Q: What is the starting design, and how does it sit on its target?

The target, the transcriptional repressor SdpR from Actinomycetes: MHALDVLGDPVRRRTLELLAEGERSSGEVSSVIRAEFGISQPAVSQHLRVLREAGFASVRAEGTRRLYAVEAAPLREVDRWLDRFRGFWEQRLDALGTELARGKRQRRLDQGRGGDSQKPTEKPKNGTDTS

The starting binder: MSEAERELLMEMYEFYNKLFKTVVGDKKELSKLDKILINAIMENMLEIVKRISPDIYKDLKKMLETAKTKEDYRKILDEFEEKIKAAQ

The two are predicted to dock like this:
């Protein structure tokens, strides 16, 4: 499941916000979310499952309790997504740098004026003929 | 900085500003996950800014190191726009 699909659900966003404040049991999460959204216990459990399977939340045992916590693991998916944008900007910047360097070399050649250099074939012919 | 480089930075600003608004939406407070996402977005932007203008990069990077609120991140993007416009 794409990270933006997970974050597009308001219940899941609120659940992650709650977990970012501290680890909580499923019962603690369910108590808050059911009160705020009016959804069923099984629906809250399903949202927690989606978050855990997508890597946004983890669960650990502490004695007889299971505690959920927010995870940063989905940032690898976001990082790959952002890498495409970075590649796009980098390519445009590299192309621009090449064009700027080419323009500078051209101005130096013009200033240097190798008046004798070119090739002559015998006749000057060049006024406006090829401009 | 060349005019073409300034134009590229402005296009980047517009793109990253839009992305930031999409992530934060109408939230008043940022969660831990929101901050992780926003920091990743800002670092992604700053990697290119550094190649064009180390001075702009240094200023924005310093602001990012202490950003915690939606307003703090908003100020970074506003400063980016201001510095681009001033760099004629």
């Amino acid at each position: 499941m794409h990270a933006l699909d997970v974050l597009g659900d308001p219940v899941r966003r609120r659940t992650l916000e709650l977990l970012a404040e501290g680890e909580r049991s499923s019962g603690e999460v369910s108590s808050v979310i059911r009160a705020e959204f009016g959804i069923s216990q099984p629906a809250v459990s399903q949202h927690l499952r989606v978050l855990r399977e997508a890597g946004f939340a983890s669960v650990r045992a502490e004695g007889t309790r299971r505690l959920y916590a927010v995870e940063a693991a989905p940032l690898r998916e976001v990082d790959r997504w952002l890498d495409r944008f970075r590649g796009f900007w980098e390519q445009r910047l590299d192309a621009l740098g090449t064009e700027l360097a080419r323009g500078k070399r051209q101005r130096r050649l013009d200033q240097g004026r190798g008046g004798d250099s070119q090739k002559p074939t015998e006749k000057p012919k060049n006024g406006t003929d090829t401009s | 900085m060349s005019e073409a480089e300034r134009e590229l930075l402005m296009e980047m600003y517009e793109f990253y500003n839009k992305l930031f608004k999409t992530v934060v939406g109408d939230k008043k407070e940022l969660s831990k996950l929101d901050k992780i996402l926003i920091n990743a977005i800002m670092e992604n932007m700053l990697e290119i800014v550094k190649r064009i203008s180390p001075d702009i990069y240094k200023d924005l990077k310093k602001m990012l190191e202490t950003a915690k609120t939606k307003e703090d991140y908003r100020k970074i993007l506003d400063e980016f726009e201001e510095k681009i416009k001033a760099a004629q």

A: It is a helical minibinder of 88 residues, and the predictions give it no settled position on SdpR. All structures and binding outcomes here are computed, not measured. Each variant is compared with the template, the best design so far.

Q: What does D34F do, in the binder's second helix?

A: The predicted effect is neutral. Replacing an acid with an aromatic ring still leaves the binder without a reliable placement, and the edit is set aside.

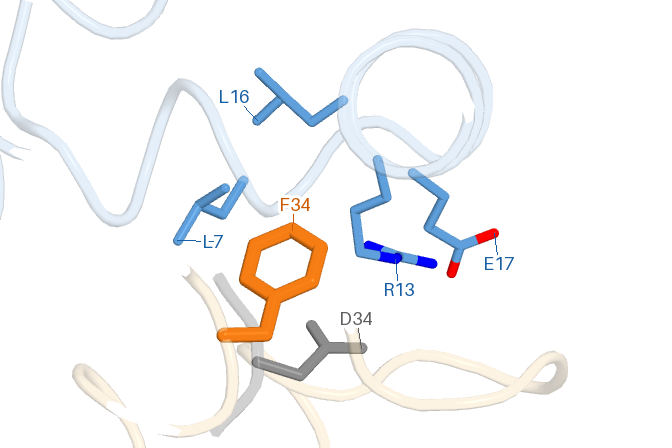
D34F near target Leu7, Arg13, Leu16 and Glu17, with the old side chain gray, the new one orange and target residues blue. Throughout, dashed lines are the polar contacts of just the one model drawn; some don't hold up in repeat predictions, and the text doesn't count them.

Q: And A4L/L8D, in the first helix?

A: This variant underperforms in silico. The edits add a hydrophobic side chain at one position and swap one for a charge at the other, but neither design docks convincingly, so contacts cannot explain the drop.

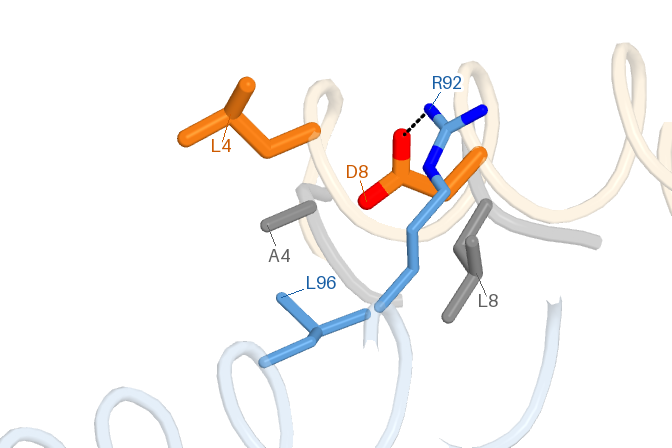
A4L/L8D near target Arg92 and Leu96, with the old binder overlaid on the new pose.

Q: What about A4K?

A: In silico it is about level with the template, which stays. A long, positive side chain here leaves the placement just as uncertain.

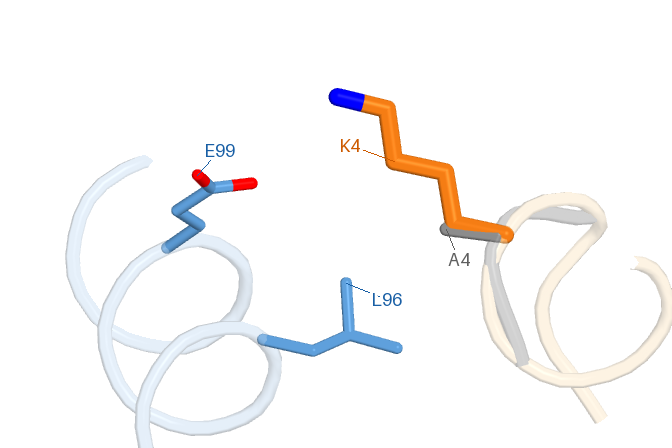
A4K near target Leu96 and Glu99, with the old binder overlaid on the new pose.

Q: How does V23Y/D34F fare?

A: It outperforms the starting design in silico and becomes the template. A defined pose appears. In the first helix, binder Tyr23 lies against target Leu4, Leu7 and Gly8 and hydrogen-bonds to that leucine 4 backbone. Binder Phe34 rests on target Leu7, Arg13 and Glu17. Since D34F alone made no difference, the tyrosine seems decisive, perhaps by reaching surface that valine cannot. Whether it needs Phe34 is untested.

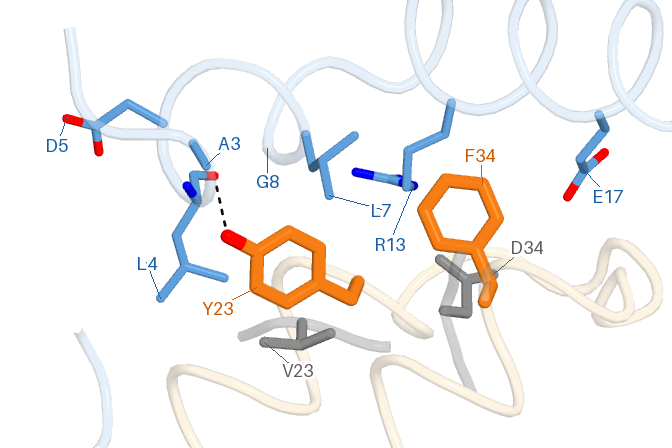
V23Y/D34F with target Leu4, Leu7, Gly8, Arg13 and Glu17.

Q: What comes of L33F/I41Y/I48L, all in the second helix?

A: The predicted effect is negative, and the pose becomes uncertain. In the template, binder Leu33 touches target Leu16 and Leu75, Ile41 touches target Leu82, and Ile48 touches target Arg86, Trp89 and Glu90. Larger or differently branched side chains may disturb this fit, though no single edit can be blamed.

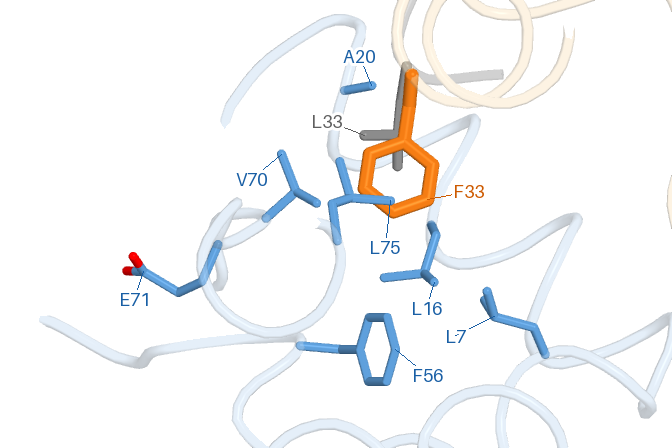
L33F among target Leu16, Phe56, Val70 and Leu75.

Q: And Y23E/S31P?

A: It underperforms in silico, with no dependable docking. Binder Tyr23 had covered target Leu4, Leu7 and Gly8, and loop residue Ser31 had touched target Glu17. Glutamate probably suits that nonpolar patch poorly, but proline could also distort the loop.

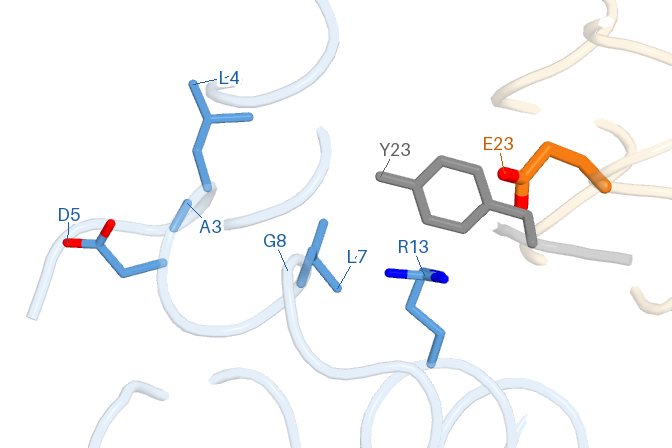
Y23E beside target Leu4, Leu7 and Gly8.

Q: What does A40R do in the second helix?

A: Its predicted effect is positive, and it enters the template. Binder Ala40 only grazed target Leu82. Arg40 lies along target Leu75 and Asp79, forming a salt bridge with the acid and a hydrogen bond to the leucine's backbone. Arginine's reach and its several hydrogen-bond donors likely explain the gain. Binder Leu33 also picks up target Val70 and Ala72, although binder Lys27 comes near the similarly charged target Arg14.

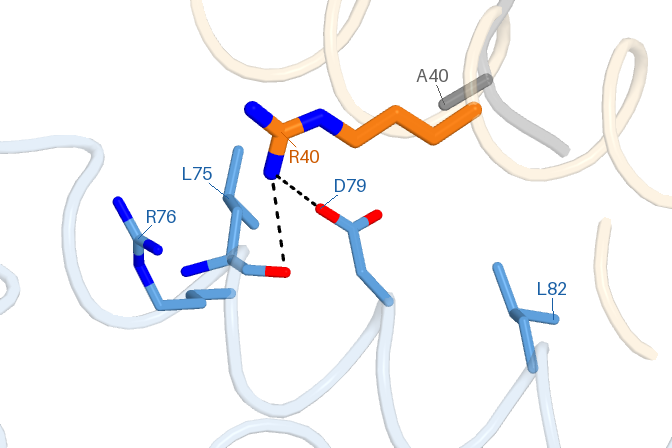
A40R with target Leu75, Arg76, Asp79 and Leu82.

Q: How about I52Y/K70R?

A: This variant outperforms the template in silico by a wide margin, and both edits are kept. Binder Tyr52, in the second helix, meets target Leu93 as isoleucine did. Position 70, in the binder's fourth helix, has no lasting contact either way. Binder Arg51 gains target Glu90, while binder Tyr16 and Tyr23 lose hydrogen bonds. A broader ring may cover the leucine better, but the contacts hardly explain so large a gain, and neither edit is tested alone.

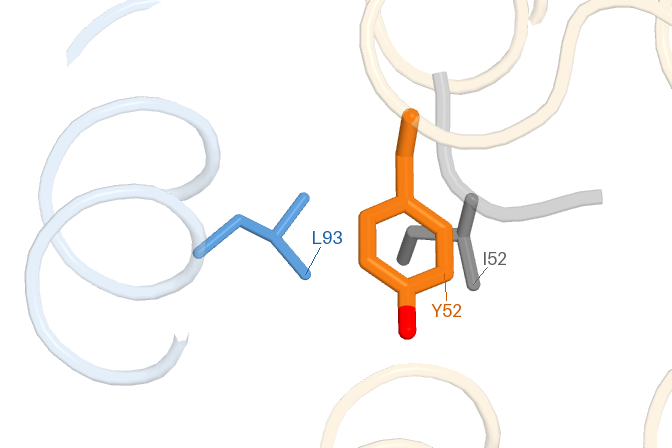
I52Y beside target Leu93.

Q: What happens with L8W/K27G/F34K?

A: The predicted effect is strongly negative. Binder Trp8 keeps leucine's contacts with target Trp89, Arg92, Leu93 and Leu96, adding a hydrogen bond to the Trp89 backbone. Gly27 escapes the repulsion from target Arg14 but loses lysine's salt bridge to target Glu21. Lys34 pairs with target Glu17 yet gives up the ring's packing on target Leu7, Arg13 and Leu16. The new polar bonds may not repay what is lost, though the edits cannot be separated.

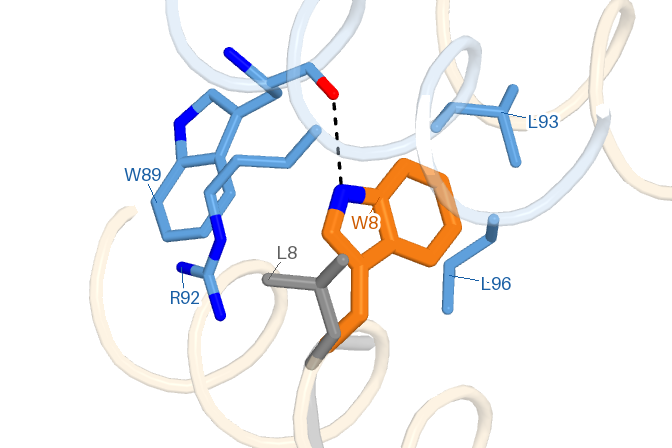
L8W with target Trp89, Arg92, Leu93 and Leu96.

Q: And I36M, in the second helix?

A: The predicted effect is negligible, so the template keeps isoleucine. Binder Met36 retains the contact with target Leu75 and also reaches target Ala72. Either nonpolar side chain seems to serve, and an extra contact need not mean a better design.

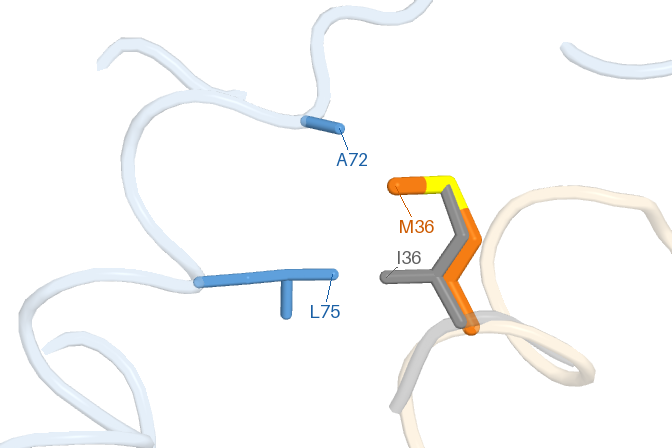
I36M beside target Ala72 and Leu75.

Q: What about Y13M/I48V/R74Q?

A: It outperforms the template in silico, and all three edits carry forward. Binder positions 13 and 74, in the first and fourth helices, stay off the target. The smaller Val48 touches target Arg86, Trp89 and Glu90, just as isoleucine did. Binder Arg51 actually loses a salt bridge to target Glu90, so the contacts leave the gain unexplained.

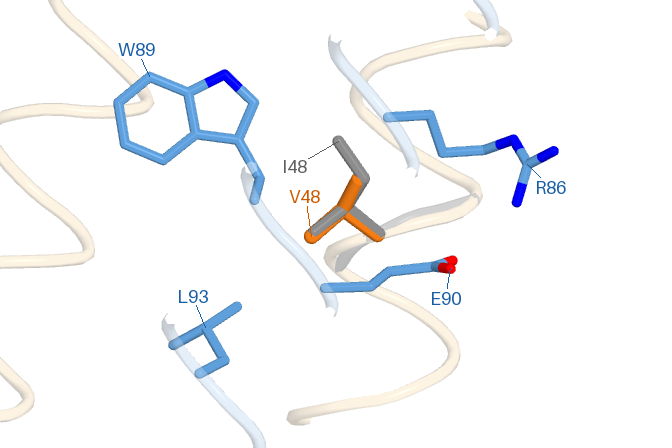
I48V with target Arg86, Trp89, Glu90 and Leu93.

Q: How does R40K/I41A compare?

A: It underperforms badly in silico. Binder Lys40 forms salt bridges with target Asp79 and Asp83 but lacks arginine's hydrogen bond to the target Leu75 backbone. Binder Ala41 still touches target Leu82, with less side chain to offer. Positive charge alone may be insufficient at position 40, or the smaller residue at 41 may be the cost.

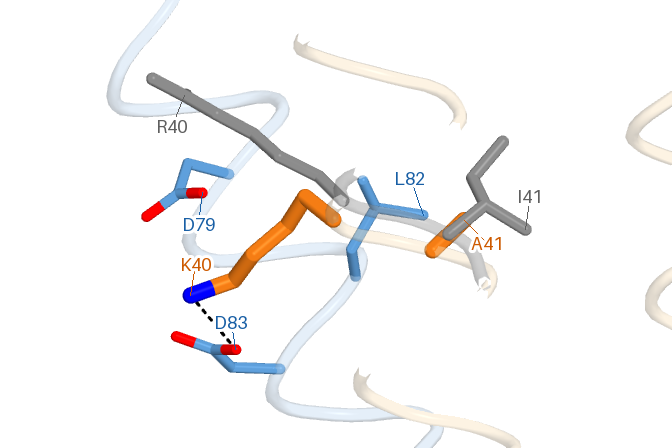
R40K/I41A near target Asp79, Leu82 and Asp83, with the old binder overlaid on the new pose.

Q: And T22E/Y23V/V48F?

A: The predicted effect is sharply negative, and the binder no longer has a clear placement. In the template, the backbone of binder Thr22 hydrogen-bonds to target Arg13, Tyr23 covers target Leu4, Leu7 and Gly8, and Val48 sits against target Trp89. Reverting to Val23 plausibly undoes the earlier gain, and Phe48 may add crowding.

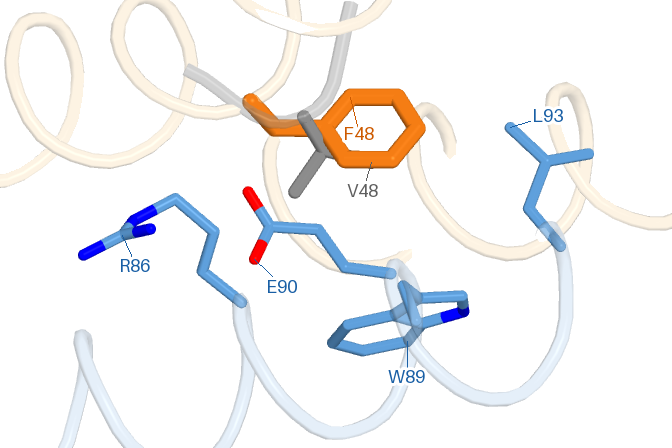
V48F among target Arg86, Trp89, Glu90 and Leu93.

Q: What does L9Q/R40H give?

A: In silico it underperforms by a long way. Binder Leu9, in the first helix, rested on target Leu93, which polar Gln9 only brushes. Binder His40 hydrogen-bonds to target Asp79 but loses both the salt bridge and the bond to the target Leu75 backbone. Being shorter and mostly uncharged, histidine is probably a poor substitute, though either edit could be responsible.

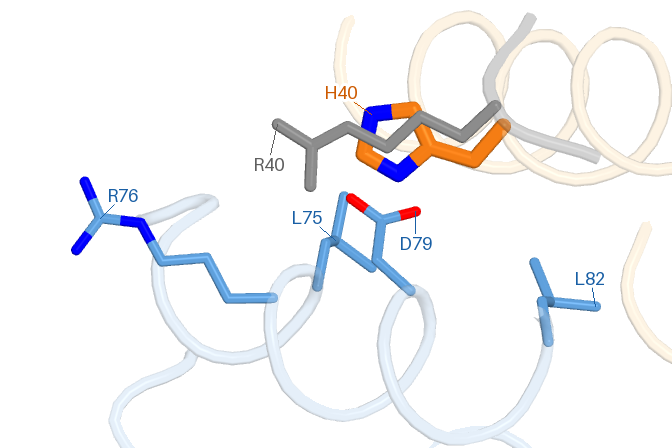
R40H with target Leu75, Arg76, Asp79 and Leu82.

Q: What about L8V/F15Y/N44E?

A: A large negative effect is predicted, and the pose moves. Binder Val8 keeps target Trp89 and Leu93 but loses Arg92 and Leu96. Binder Tyr15 keeps target Phe85 and Trp89 but loses Trp81. Binder Glu44 trades asparagine's hydrogen bond to the target Leu82 backbone for a salt bridge with target Arg86, while approaching the negative target Asp83. Thinner packing and charge repulsion could both contribute.

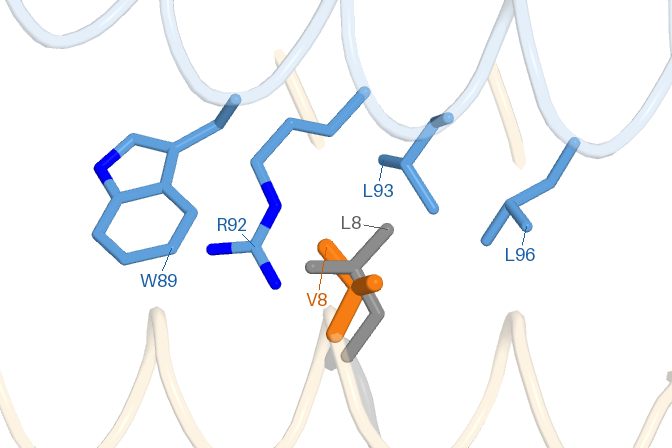
L8V near target Trp89, Arg92, Leu93 and Leu96, with the old binder overlaid on the new pose.

Q: And E5W, early in the first helix?

A: This single edit makes the design underperform heavily in silico. Binder Glu5 lay against target Leu96 and Leu100, whereas Trp5 meets target Leu93 and Leu96. Binder Ser2 loses target Leu100 as well, and binder Phe15 loses target Trp81. Even beside leucines, the bulky ring may unsettle how the helix lies.

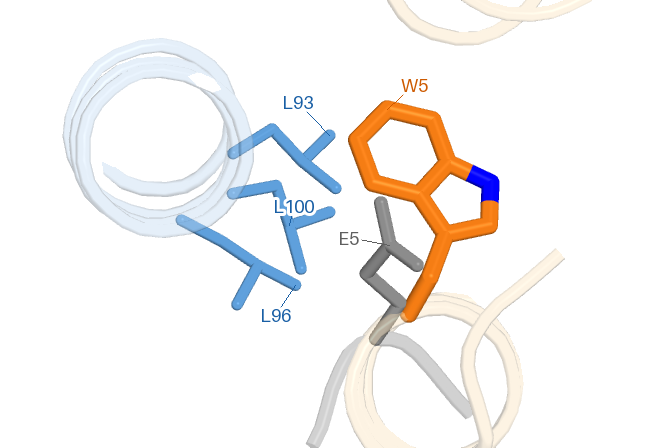
E5W beside target Leu93, Leu96 and Leu100.

Q: How does Y23F/L37E do?

A: Its predicted effect is steeply negative. Binder Phe23 keeps target Leu4 and Leu7 but exchanges Gly8 for Val78. In the second helix, binder Leu37 lightly touched target Leu7, Leu75 and Val78. Glu37 brings a charge against target Leu75 and close to the negative Asp79. That mismatch is a likely cause, but the missing tyrosine hydroxyl may matter too.

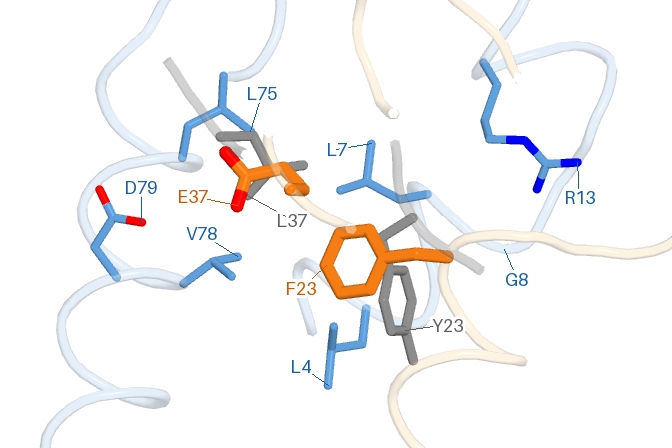
Y23F/L37E with target Leu4, Leu7, Gly8, Leu75, Val78 and Asp79.

Q: What about L19N/N44I?

A: It falls far short of the template in silico, with no trustworthy pose. Binder Leu19 had leaned on target Trp81, and Asn44 had hydrogen-bonded to the target Leu82 backbone. Asparagine is a poor hydrophobic partner and isoleucine's side chain cannot make that bond, so either edit could explain the result.

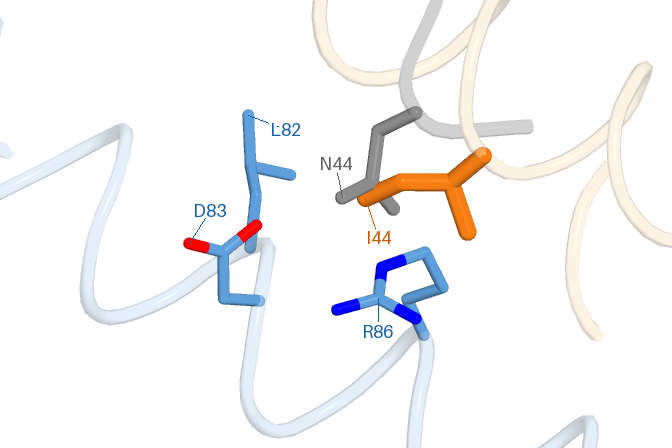
N44I near target Leu82, Asp83 and Arg86, with the variant overlaid on the earlier design's pose.

Q: Which design is best overall?

A: The one carrying Y13M/V23Y/D34F/A40R/I48V/I52Y/K70R/R74Q. It far outperforms the start in silico and has a confidently predicted interface, built mainly from its first two helices.

Its sequence: MSEAERELLMEMMEFYNKLFKTYVGDKKELSKLFKILINRIMENMLEVVKRYSPDIYKDLKKMLETAKTREDYQKILDEFEEKIKAAQ

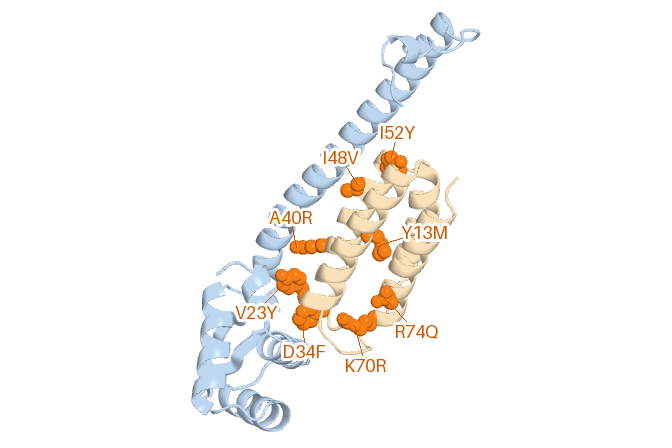
The whole final complex, with the target pale blue, the binder pale orange and side chains that differ from the start as orange spheres.

Q: What does this target want from a binder?

A: The predictions favor nonpolar packing along the target's helices, with a few well-placed polar bonds. Near the target's N-terminus, that means binder Tyr23 over target Leu4, Leu7 and Gly8, with binder Phe34 alongside and Leu33 against target Leu16, Phe56 and Leu75. Along target Trp81 to Leu96, the favored design uses binder Leu8, Leu9, Phe15, Leu19, Val48 and Tyr52. Binder Arg40 pairs with target Asp79 and bonds to the target's backbone, as binder Asn44 does at target Leu82. Binder position 36 accepts isoleucine or methionine.

The predictions disfavor tryptophan at binder position 5. They also count against variants with charges at binder positions 23, 34 or 37, polar residues at 9 or 19, larger rings at 8, 33, 41 or 48, or replacements for Arg40 and Asn44. Those edits come in combinations, so each warning is tentative. Of the favored residues, Arg40 and Tyr23 have the most direct support.